Student: How does an antibody grip a patch of strands and loops where acidic side chains, basic ones and histidines lie close together, all able to interact with water instead? The target is bacterial desulfoferrodoxin.

Target sequence: MADVKFWRCNHCGNLFYTIVDGGVTPQCCGEPMELLVADSVDAATEKHVPSIAWDGNHIEVNVGSVDHPMTPEHLIEWVALVADNGDVTIKHLTPEDAPHVRFCGKNLEHGTVYAYCNLHGLWKAEVSK

Starting antibody Fv: VH: QVQLQESGPGLVKPSETLSLTCTVSGFLIEDDLWHWVRQAPGKGLEWLGVINHNAHTTYNTPFTSRLTISVDTSKNQFSLKLSSVTAADTAVYYCARMRNDTLDHWGQGTLVTVSS VL: EIVLTQSPDFQSVTPKEKVTITCRASQSVGDDLHWYQQKPDQSPKLLIKHATELESGIPSRFSGSGSGTDFTLTINSLEAEDAATYYCQQSDEYPFTFGQGTKLEIK

A model of the two together, with the target as the first chain:
């Protein structure tokens, strides 16, 4: 399983993920970036943990089993599929969208779906064929 | 023998709400994804949205403020409401089942005319 | 949103001839491209799924090819009952989209 790290600058909001992890904490705005740890914020799990179902070779993702709010002030900003081989697919959402995305899973054996809430941070769920 | 059957009023006045129900037989709502598609007279197919049995929906962008799709698993039905209709909403409305990425079963369609 | 553009919009054809209809996507959809037939006053009917797979019950004169952005529906020896409008549709991402349609008529 690929170990993808997501880093956030709490000053400017830059958010990066690692392609190759060199082991050094990146800096932004003169400060070390925060490593986002999935499922680490005390918030409603039923609205944040991705709910995953397969349809054929596609992965249907709802965030979460109860829909997360989608307003300019409080939304799921993006959902990422990180395959075990390290391939990353990111789908961006706006307040006009439902918290629902689909990914192609044709060649996926195992991976992790991440969802990012602008107020409550990173959340994840495992996906296997 | 799988059947999808659209039902609802065929005439709706401007500014009112268009309301349709799709009754499903031969399949359980829990097993698949359920779509609404419409076709204005003489025009092409326009995808409206999808719902699953847990009532998670995705709507086509132009309809996000006016469209509600709902599901009633106990009646094996799913429904469409389109608010604030105009003549541009005159169309044949189809319900359809999605399995394995494809809309493999369609209702017969019902014409809804928006007119004073 | 993924735009599907079919060509031609209209074609008048003679029975027994080979007919080719194309669909171009504005971005790659892999093989998540499906073809539907709609006869006058009827519901659409699935013909080809995932670009190349013939749906059960569909005559073998229909075939599909392509992947990514360029797709083709072929009717190898046209029958009179094939007069219809044909649509491509992508299921790669929401919102799902259809091509504008290709109407086939018999000469």
């Amino acid at each position: 399983m690929a170990d993808v790290k997501f880093w956030r600058c709490n000053h400017c909001g830059n958010l990066f993920y690692t392609i190759v992890d060199g082991g050094v904490t990146p800096q932004c705005c003169g400060e070390p970036m925060e490593l986002l740890v999935a499922d680490s914020v005390d918030a409603a799990t039923e609205k944040h943990v991705p709910s995953i179902a397969w349809d054929g070779n596609h992965i249907e993702v709802n965030v979460g089993s109860v829909d997360h709010p989608m307003t300019p002030e409080h939304l799921i900003e993006w959902v990422a599929l990180v395959a075990d081989n390290g391939d990353v697919t990111i789908k961006h959402l706006t307040p006009e969208d439902a918290p629902h995305v689909r990914f192609c899973g044709k060649n996926l054996e195992h991976g992790t779906v991440y969802a990012y809430c602008n107020l409550h941070g990173l959340w994840k769920a495992e996906v296997s064929k | 023998q799988v059947q999808l059957q659209e039902s609802g009023p065929g005439l709706v006045k401007p500014s009112e709400t268009l309301s349709l129900t799709c009754t499903v037989s031969g399949f359980l709502i829990e097993d698949d994804l359920w779509h609404w598609v419409r076709q204005a007279p003489g025009k092409g197919l326009e995808w409206l949205g999808v719902i699953n049995h847990n009532a998670h929906t995705t709507y086509n962008t132009p309809f996000t403020s006016r469209l509600t799709i709902s599901v009633d698993t106990s009646k094996n039905q799913f429904s469409l409401k389109l608010s604030s209709v105009t003549a541009a909403d005159t169309a044949v409305y189809y319900c359809a089942r999605m399995r394995n990425d494809t809309l493999d079963h369609w209702g017969q369609g019902t014409l809804v005319t928006v007119s004073s | 949103e993924i735009v599907l553009t079919q060509s031609p919009d209209f074609q008048s054809v003679t029975p027994k001839e080979k007919v080719t209809i194309t669909c171009r996507a504005s971005q790659s959809v892999g093989d998540d491209l499906h073809w539907y037939q709609q006869k006058p006053d009827q519901s659409p009917k699935l013909l080809i799924k995932h670009a190349t797979e013939l749906e059960s019950g569909i005559p073998s004169r229909f075939s599909g090819s392509g992947s990514g952005t360029d797709f083709t529906l072929t009717i190898n020896s046209l029958e009179a009952e094939d007069a219809a409008t044909y649509y491509c549709q992508q299921s790669d991402e929401y919102p799902f989209t259809f091509g504008q349609g290709t109407k086939l008529e018999i000469k």

Tutor: It has to make up for the water it displaces. HC and LC denote its heavy and light chains, and numbering is sequential along each chain. All structures and binding outcomes here come from computational prediction, not measurement.

Student: Does HC histidine 56 to isoleucine improve or worsen binding?

Tutor: It worsens predicted binding, so the start remains the incumbent, our best design so far. In CDR-H2, the histidine rests against target Asn62 and Ser65, hydrogen bonding to the Ser65 backbone and to Asp67. Isoleucine's side chain cannot form those bonds, a plausible cause, though the variant's placement is uncertain.

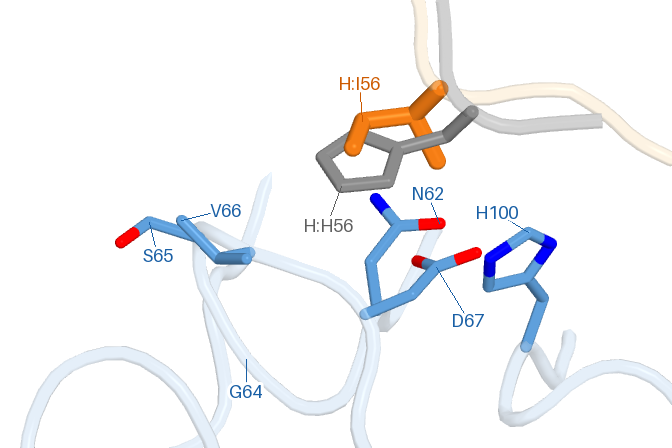
HC histidine 56 (gray) to isoleucine (orange), with target residues including Asn62, Ser65 and Asp67 in blue. Only one of the repeated predictions is pictured each time, with dashes for its possible hydrogen bonds; only those that persist from model to model count as bonds in the text.

Student: Tell me if LC tyrosine 94 to threonine compromises binding.

Tutor: Yes, severely in the prediction. This CDR-L3 tyrosine lies against target Glu60 and Arg102 and hydrogen bonds to Glu60. No reliable complex emerges with threonine, which keeps a hydroxyl but probably lacks the ring's reach and surface.

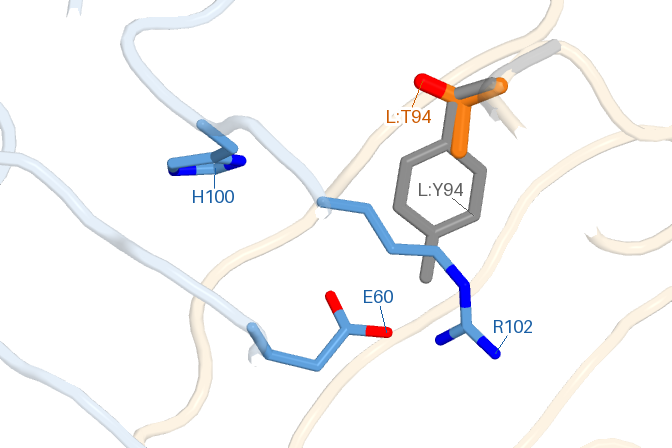
LC tyrosine 94 to threonine, with target Glu60, His100 and Arg102.

Student: Is the HC aspartate 101 to glutamate variant a stronger binder?

Tutor: No, it is predicted to be far weaker. From CDR-H3, the aspartate forms a salt bridge with target Arg102 and hydrogen bonds to His58, while its backbone bonds to target Asp55. Glutamate cannot be placed with confidence. Its charge is the same, so the extra length presumably upsets this arrangement.

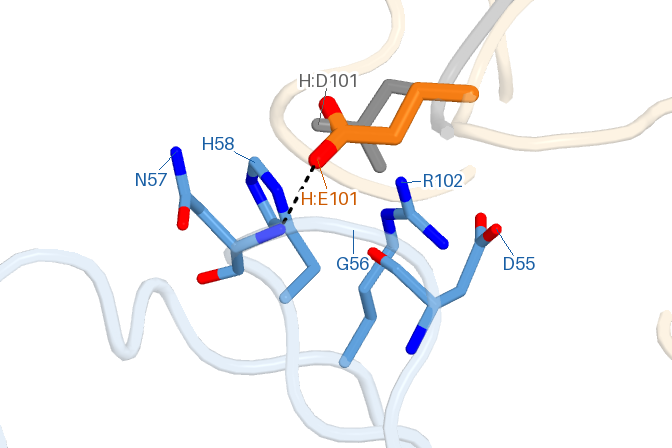
HC aspartate 101 to glutamate, with target Asp55, His58 and Arg102.

Student: Can you tell me whether LC aspartate 32 to asparagine improves or worsens binding?

Tutor: It worsens it, as modelled, and the start stays. This CDR-L1 aspartate touches and hydrogen bonds to target His58. The new contacts are uncertain, but asparagine is similar in size, which suggests the negative charge matters.

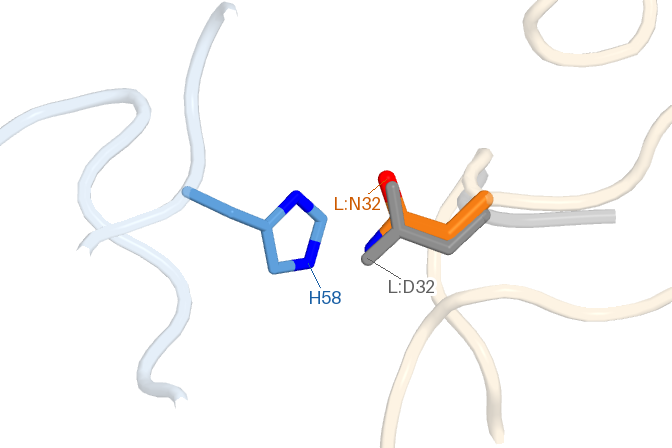
LC aspartate 32 to asparagine, with target His58.

Student: Tell me if LC serine 91 to tyrosine compromises binding.

Tutor: It doesn't; predicted binding strengthens, and this becomes the incumbent. The CDR-L3 position keeps its backbone hydrogen bond to target Arg102, and the new ring settles against target His58. HC Asp101 also gains contact with target Gly56 and a hydrogen bond to the Asn57 backbone, so the benefit may extend beyond the ring.

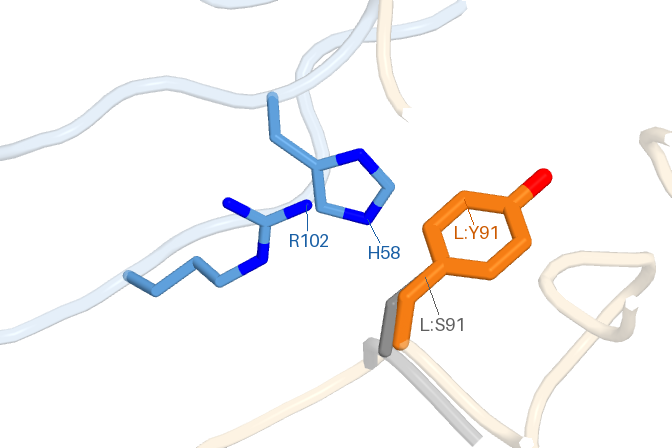
LC serine 91 to tyrosine, with target His58 and Arg102.

Student: Does HC leucine 33 to glutamine, together with LC tyrosine 91 to phenylalanine, make a stronger binder?

Tutor: No, a much weaker one by prediction, so neither is kept. The CDR-H1 leucine leans on target Asp55 and Glu60. Glutamine makes that spot polar, while phenylalanine removes the hydroxyl from the ring beside target His58. There is no dependable structure, and this round cannot separate the two effects.

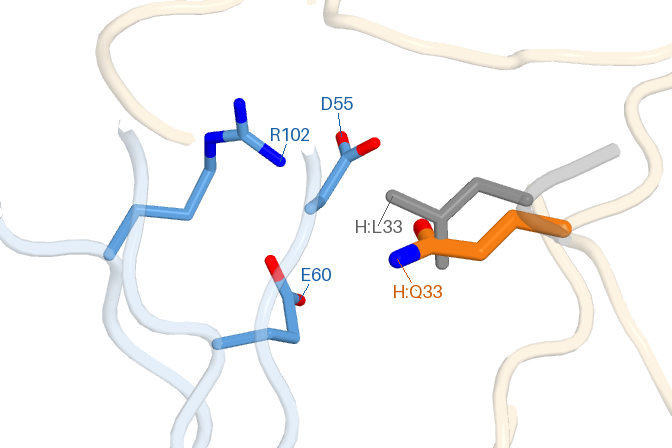
HC leucine 33 to glutamine, with target Asp55, Glu60 and Arg102.

Student: Does HC methionine 98 to leucine improve or worsen binding?

Tutor: Neither; the prediction looks neutral, and methionine stays. In CDR-H3 it only grazes target Asp55 and Arg102. Leucine sits more snugly against Asp55, without evident benefit.

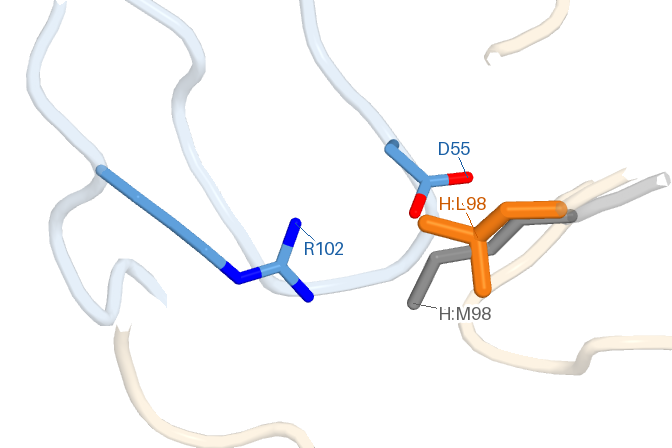
HC methionine 98 to leucine, with target Asp55 and Arg102.

Student: Tell me if HC threonine 58 to alanine compromises binding.

Tutor: It doesn't; it greatly strengthens computed binding, giving a new incumbent. This CDR-H2 threonine hydrogen bonds to target His100 in the start, but only brushes it once LC Tyr91 is present. Alanine lightly touches target Ala98 and His100, and HC framework Thr64 gains contact with target Glu96. A smaller side chain may let the surfaces settle together, though the contacts hardly explain so large a gain.

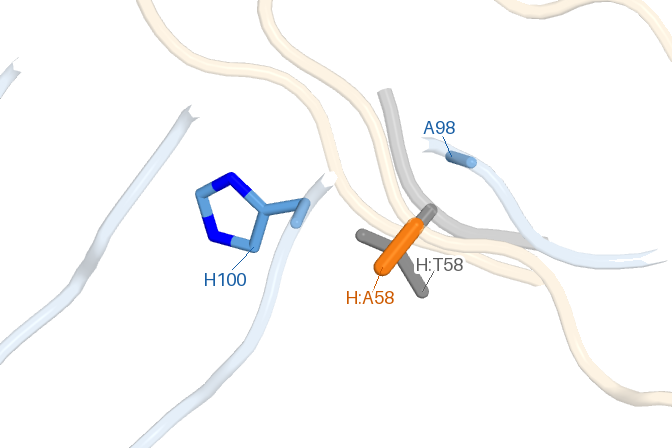
HC threonine 58 to alanine, with target Ala98 and His100.

Student: Is the LC tyrosine 94 to leucine variant a stronger binder?

Tutor: No, it is expected to be far weaker, and tyrosine stays. The ring now meets target His100 as well as Glu60 and Arg102, while leucine yields no trustworthy arrangement. Taken with threonine, this suggests that neither a hydroxyl nor hydrophobic bulk alone is enough.

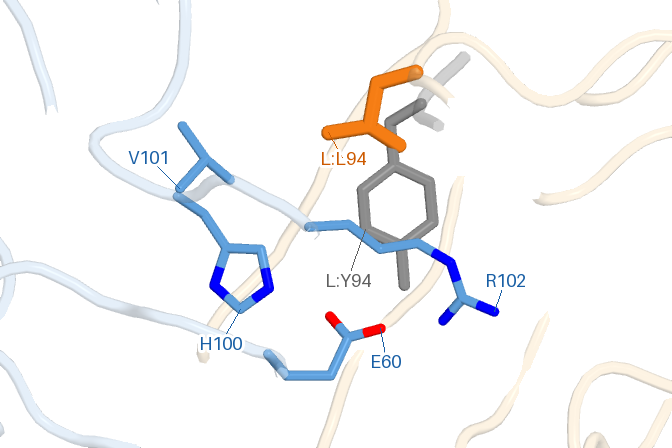
LC tyrosine 94 to leucine, overlaid on the earlier design's pose, with target Glu60, His100 and Arg102.

Student: Do LC aspartate 31 to tryptophan and LC aspartate 92 to lysine together improve or worsen binding?

Tutor: They worsen predicted binding and are dropped. In CDR-L1, the salt bridge from Asp31 to target Lys106 gives way to a glancing tryptophan contact. In CDR-L3, Asp92 skims target His58, Arg102 and Cys104, and lysine skims only the first two. The lost bridge or the positive charge near Arg102 could be responsible.

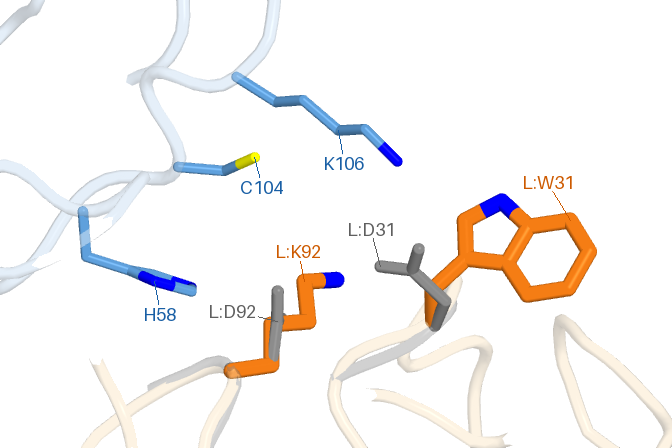
LC aspartate 31 to tryptophan and aspartate 92 to lysine, with target His58, Cys104 and Lys106.

Student: Tell me if HC leucine 33 to asparagine, with LC phenylalanine 96 to isoleucine, compromises binding.

Tutor: Yes, modelled binding is badly compromised, and the incumbent stands. The leucine contacts target Asp55 and Glu60, and the CDR-L3 phenylalanine lies against target Arg102, whose flat cationic group suits an aromatic partner. The variant's geometry is unresolved. Both rounds with a polar HC residue 33 fare poorly, but each includes another replacement.

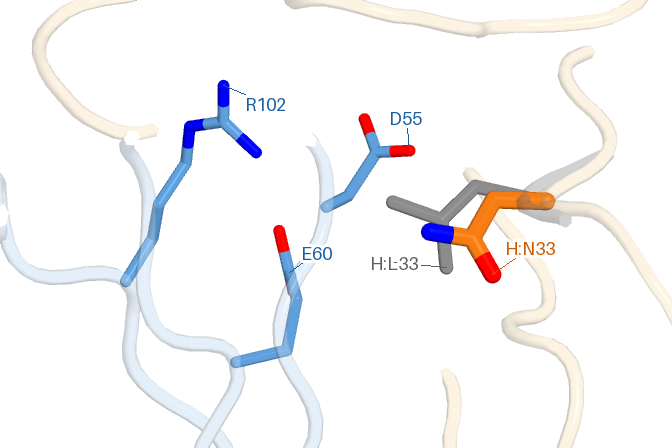
HC leucine 33 to asparagine, overlaid on the earlier design's pose, with target Asp55, Glu60 and Arg102.

Student: Is the HC histidine 56 to asparagine variant a stronger binder?

Tutor: No, it is predicted to be weaker, so histidine stays. In the incumbent, histidine touches target Asn62 and Ser65 and bonds to the Ser65 backbone, though no longer to Asp67. Asparagine keeps Asn62 and bonds to Asp67 but loses both Ser65 interactions, apparently a poor trade.

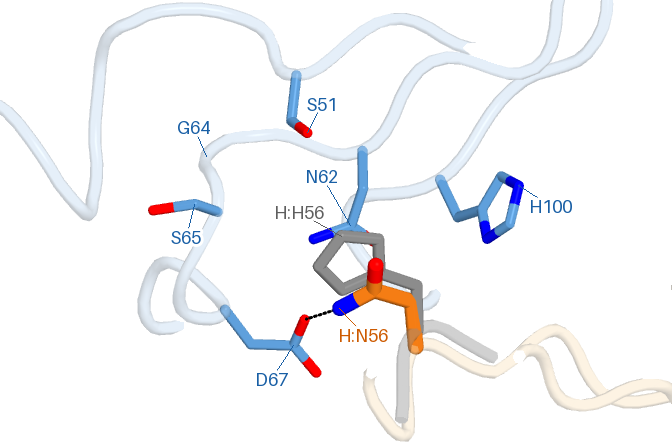
HC histidine 56 to asparagine, with target Asn62, Ser65 and Asp67.

Student: On this incumbent, does HC histidine 56 to isoleucine improve or worsen binding?

Tutor: It sharply worsens computed binding and is not kept. Isoleucine contacts target Asn62 and His100, and the HC Thr57 backbone gains a hydrogen bond to His100. However, the Ser65 interactions vanish, HC Asp101 loses its packing against target Gly56, and LC Tyr94 loses its own against His100. Those losses seem to outweigh the gains.

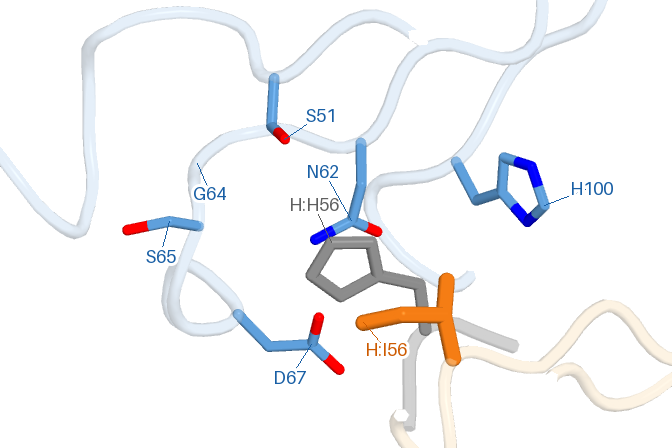
HC histidine 56 to isoleucine, with target Asn62, Ser65 and His100.

Student: Tell me if LC aspartate 92 to asparagine compromises binding.

Tutor: No, predicted binding is intact, about level with the incumbent, which stays. Both side chains make only faint contact with target His58 and Arg102, and the light touch on Cys104 disappears. The negative charge here appears dispensable, although that does not show that lysine is harmless.

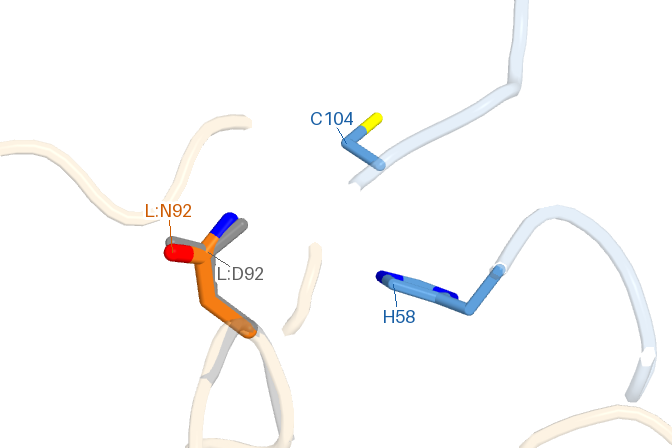
LC aspartate 92 to asparagine, with target His58 and Cys104.

Student: Does HC asparagine 54 to lysine, with HC threonine 57 to serine, make a stronger binder?

Tutor: Yes, stronger in the prediction, and both CDR-H2 replacements are kept. Asn54 has no consistent target contact, whereas lysine just reaches target Ser51. Serine, like threonine, grazes target Asn62, Ala98 and His100. These small differences don't explain the gain, and neither replacement can be credited alone.

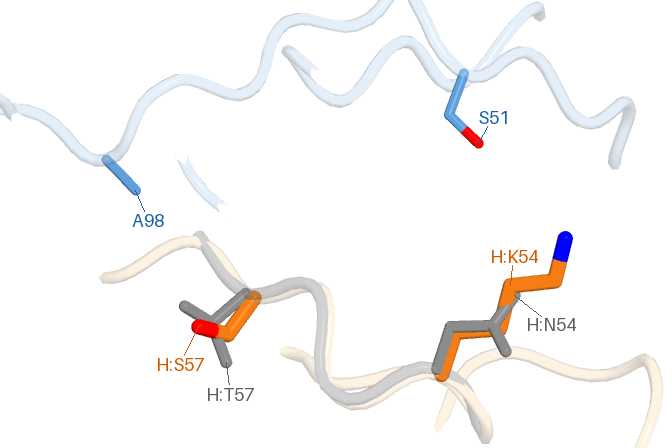
HC asparagine 54 to lysine and threonine 57 to serine, with target Ser51 and Ala98.

Student: Which design ranks highest overall?

Tutor: The one carrying LC Tyr91 with HC Lys54, Ser57 and Ala58. It is predicted to bind far better than the start, with a confidently modelled interface.

Its sequence: VH: QVQLQESGPGLVKPSETLSLTCTVSGFLIEDDLWHWVRQAPGKGLEWLGVINHKAHSAYNTPFTSRLTISVDTSKNQFSLKLSSVTAADTAVYYCARMRNDTLDHWGQGTLVTVSS VL: EIVLTQSPDFQSVTPKEKVTITCRASQSVGDDLHWYQQKPDQSPKLLIKHATELESGIPSRFSGSGSGTDFTLTINSLEAEDAATYYCQQYDEYPFTFGQGTKLEIK

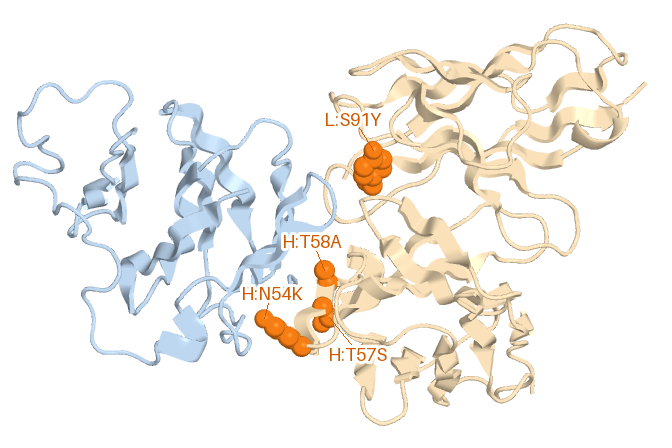
The whole final complex, with the target pale blue, the binder pale orange and side chains that differ from the start as orange spheres.

Student: What does this target want from a binder?

Tutor: The predictions favor short acidic side chains and aromatic rings around target His58, Glu60 and Arg102. That means aspartates at HC 101 and LC 32, and tyrosines at LC 91 and 94. In CDR-H2, they favor histidine at 56, reaching target Ser65, a small alanine at 58, and Lys54 with Ser57 as a pair.

HC Leu33, LC Phe96 and LC Asp31 look worth keeping, though the evidence comes from paired replacements. LC Glu93 forms a salt bridge with target Lys91 but is never varied. HC 98 and LC 92 each tolerate a conservative change.

The predictions argue against lengthening HC Asp101, neutralizing LC Asp32, or giving up the rings of LC Tyr94 and HC His56. Where a side chain has specific polar partners, even a close chemical relative can be costly.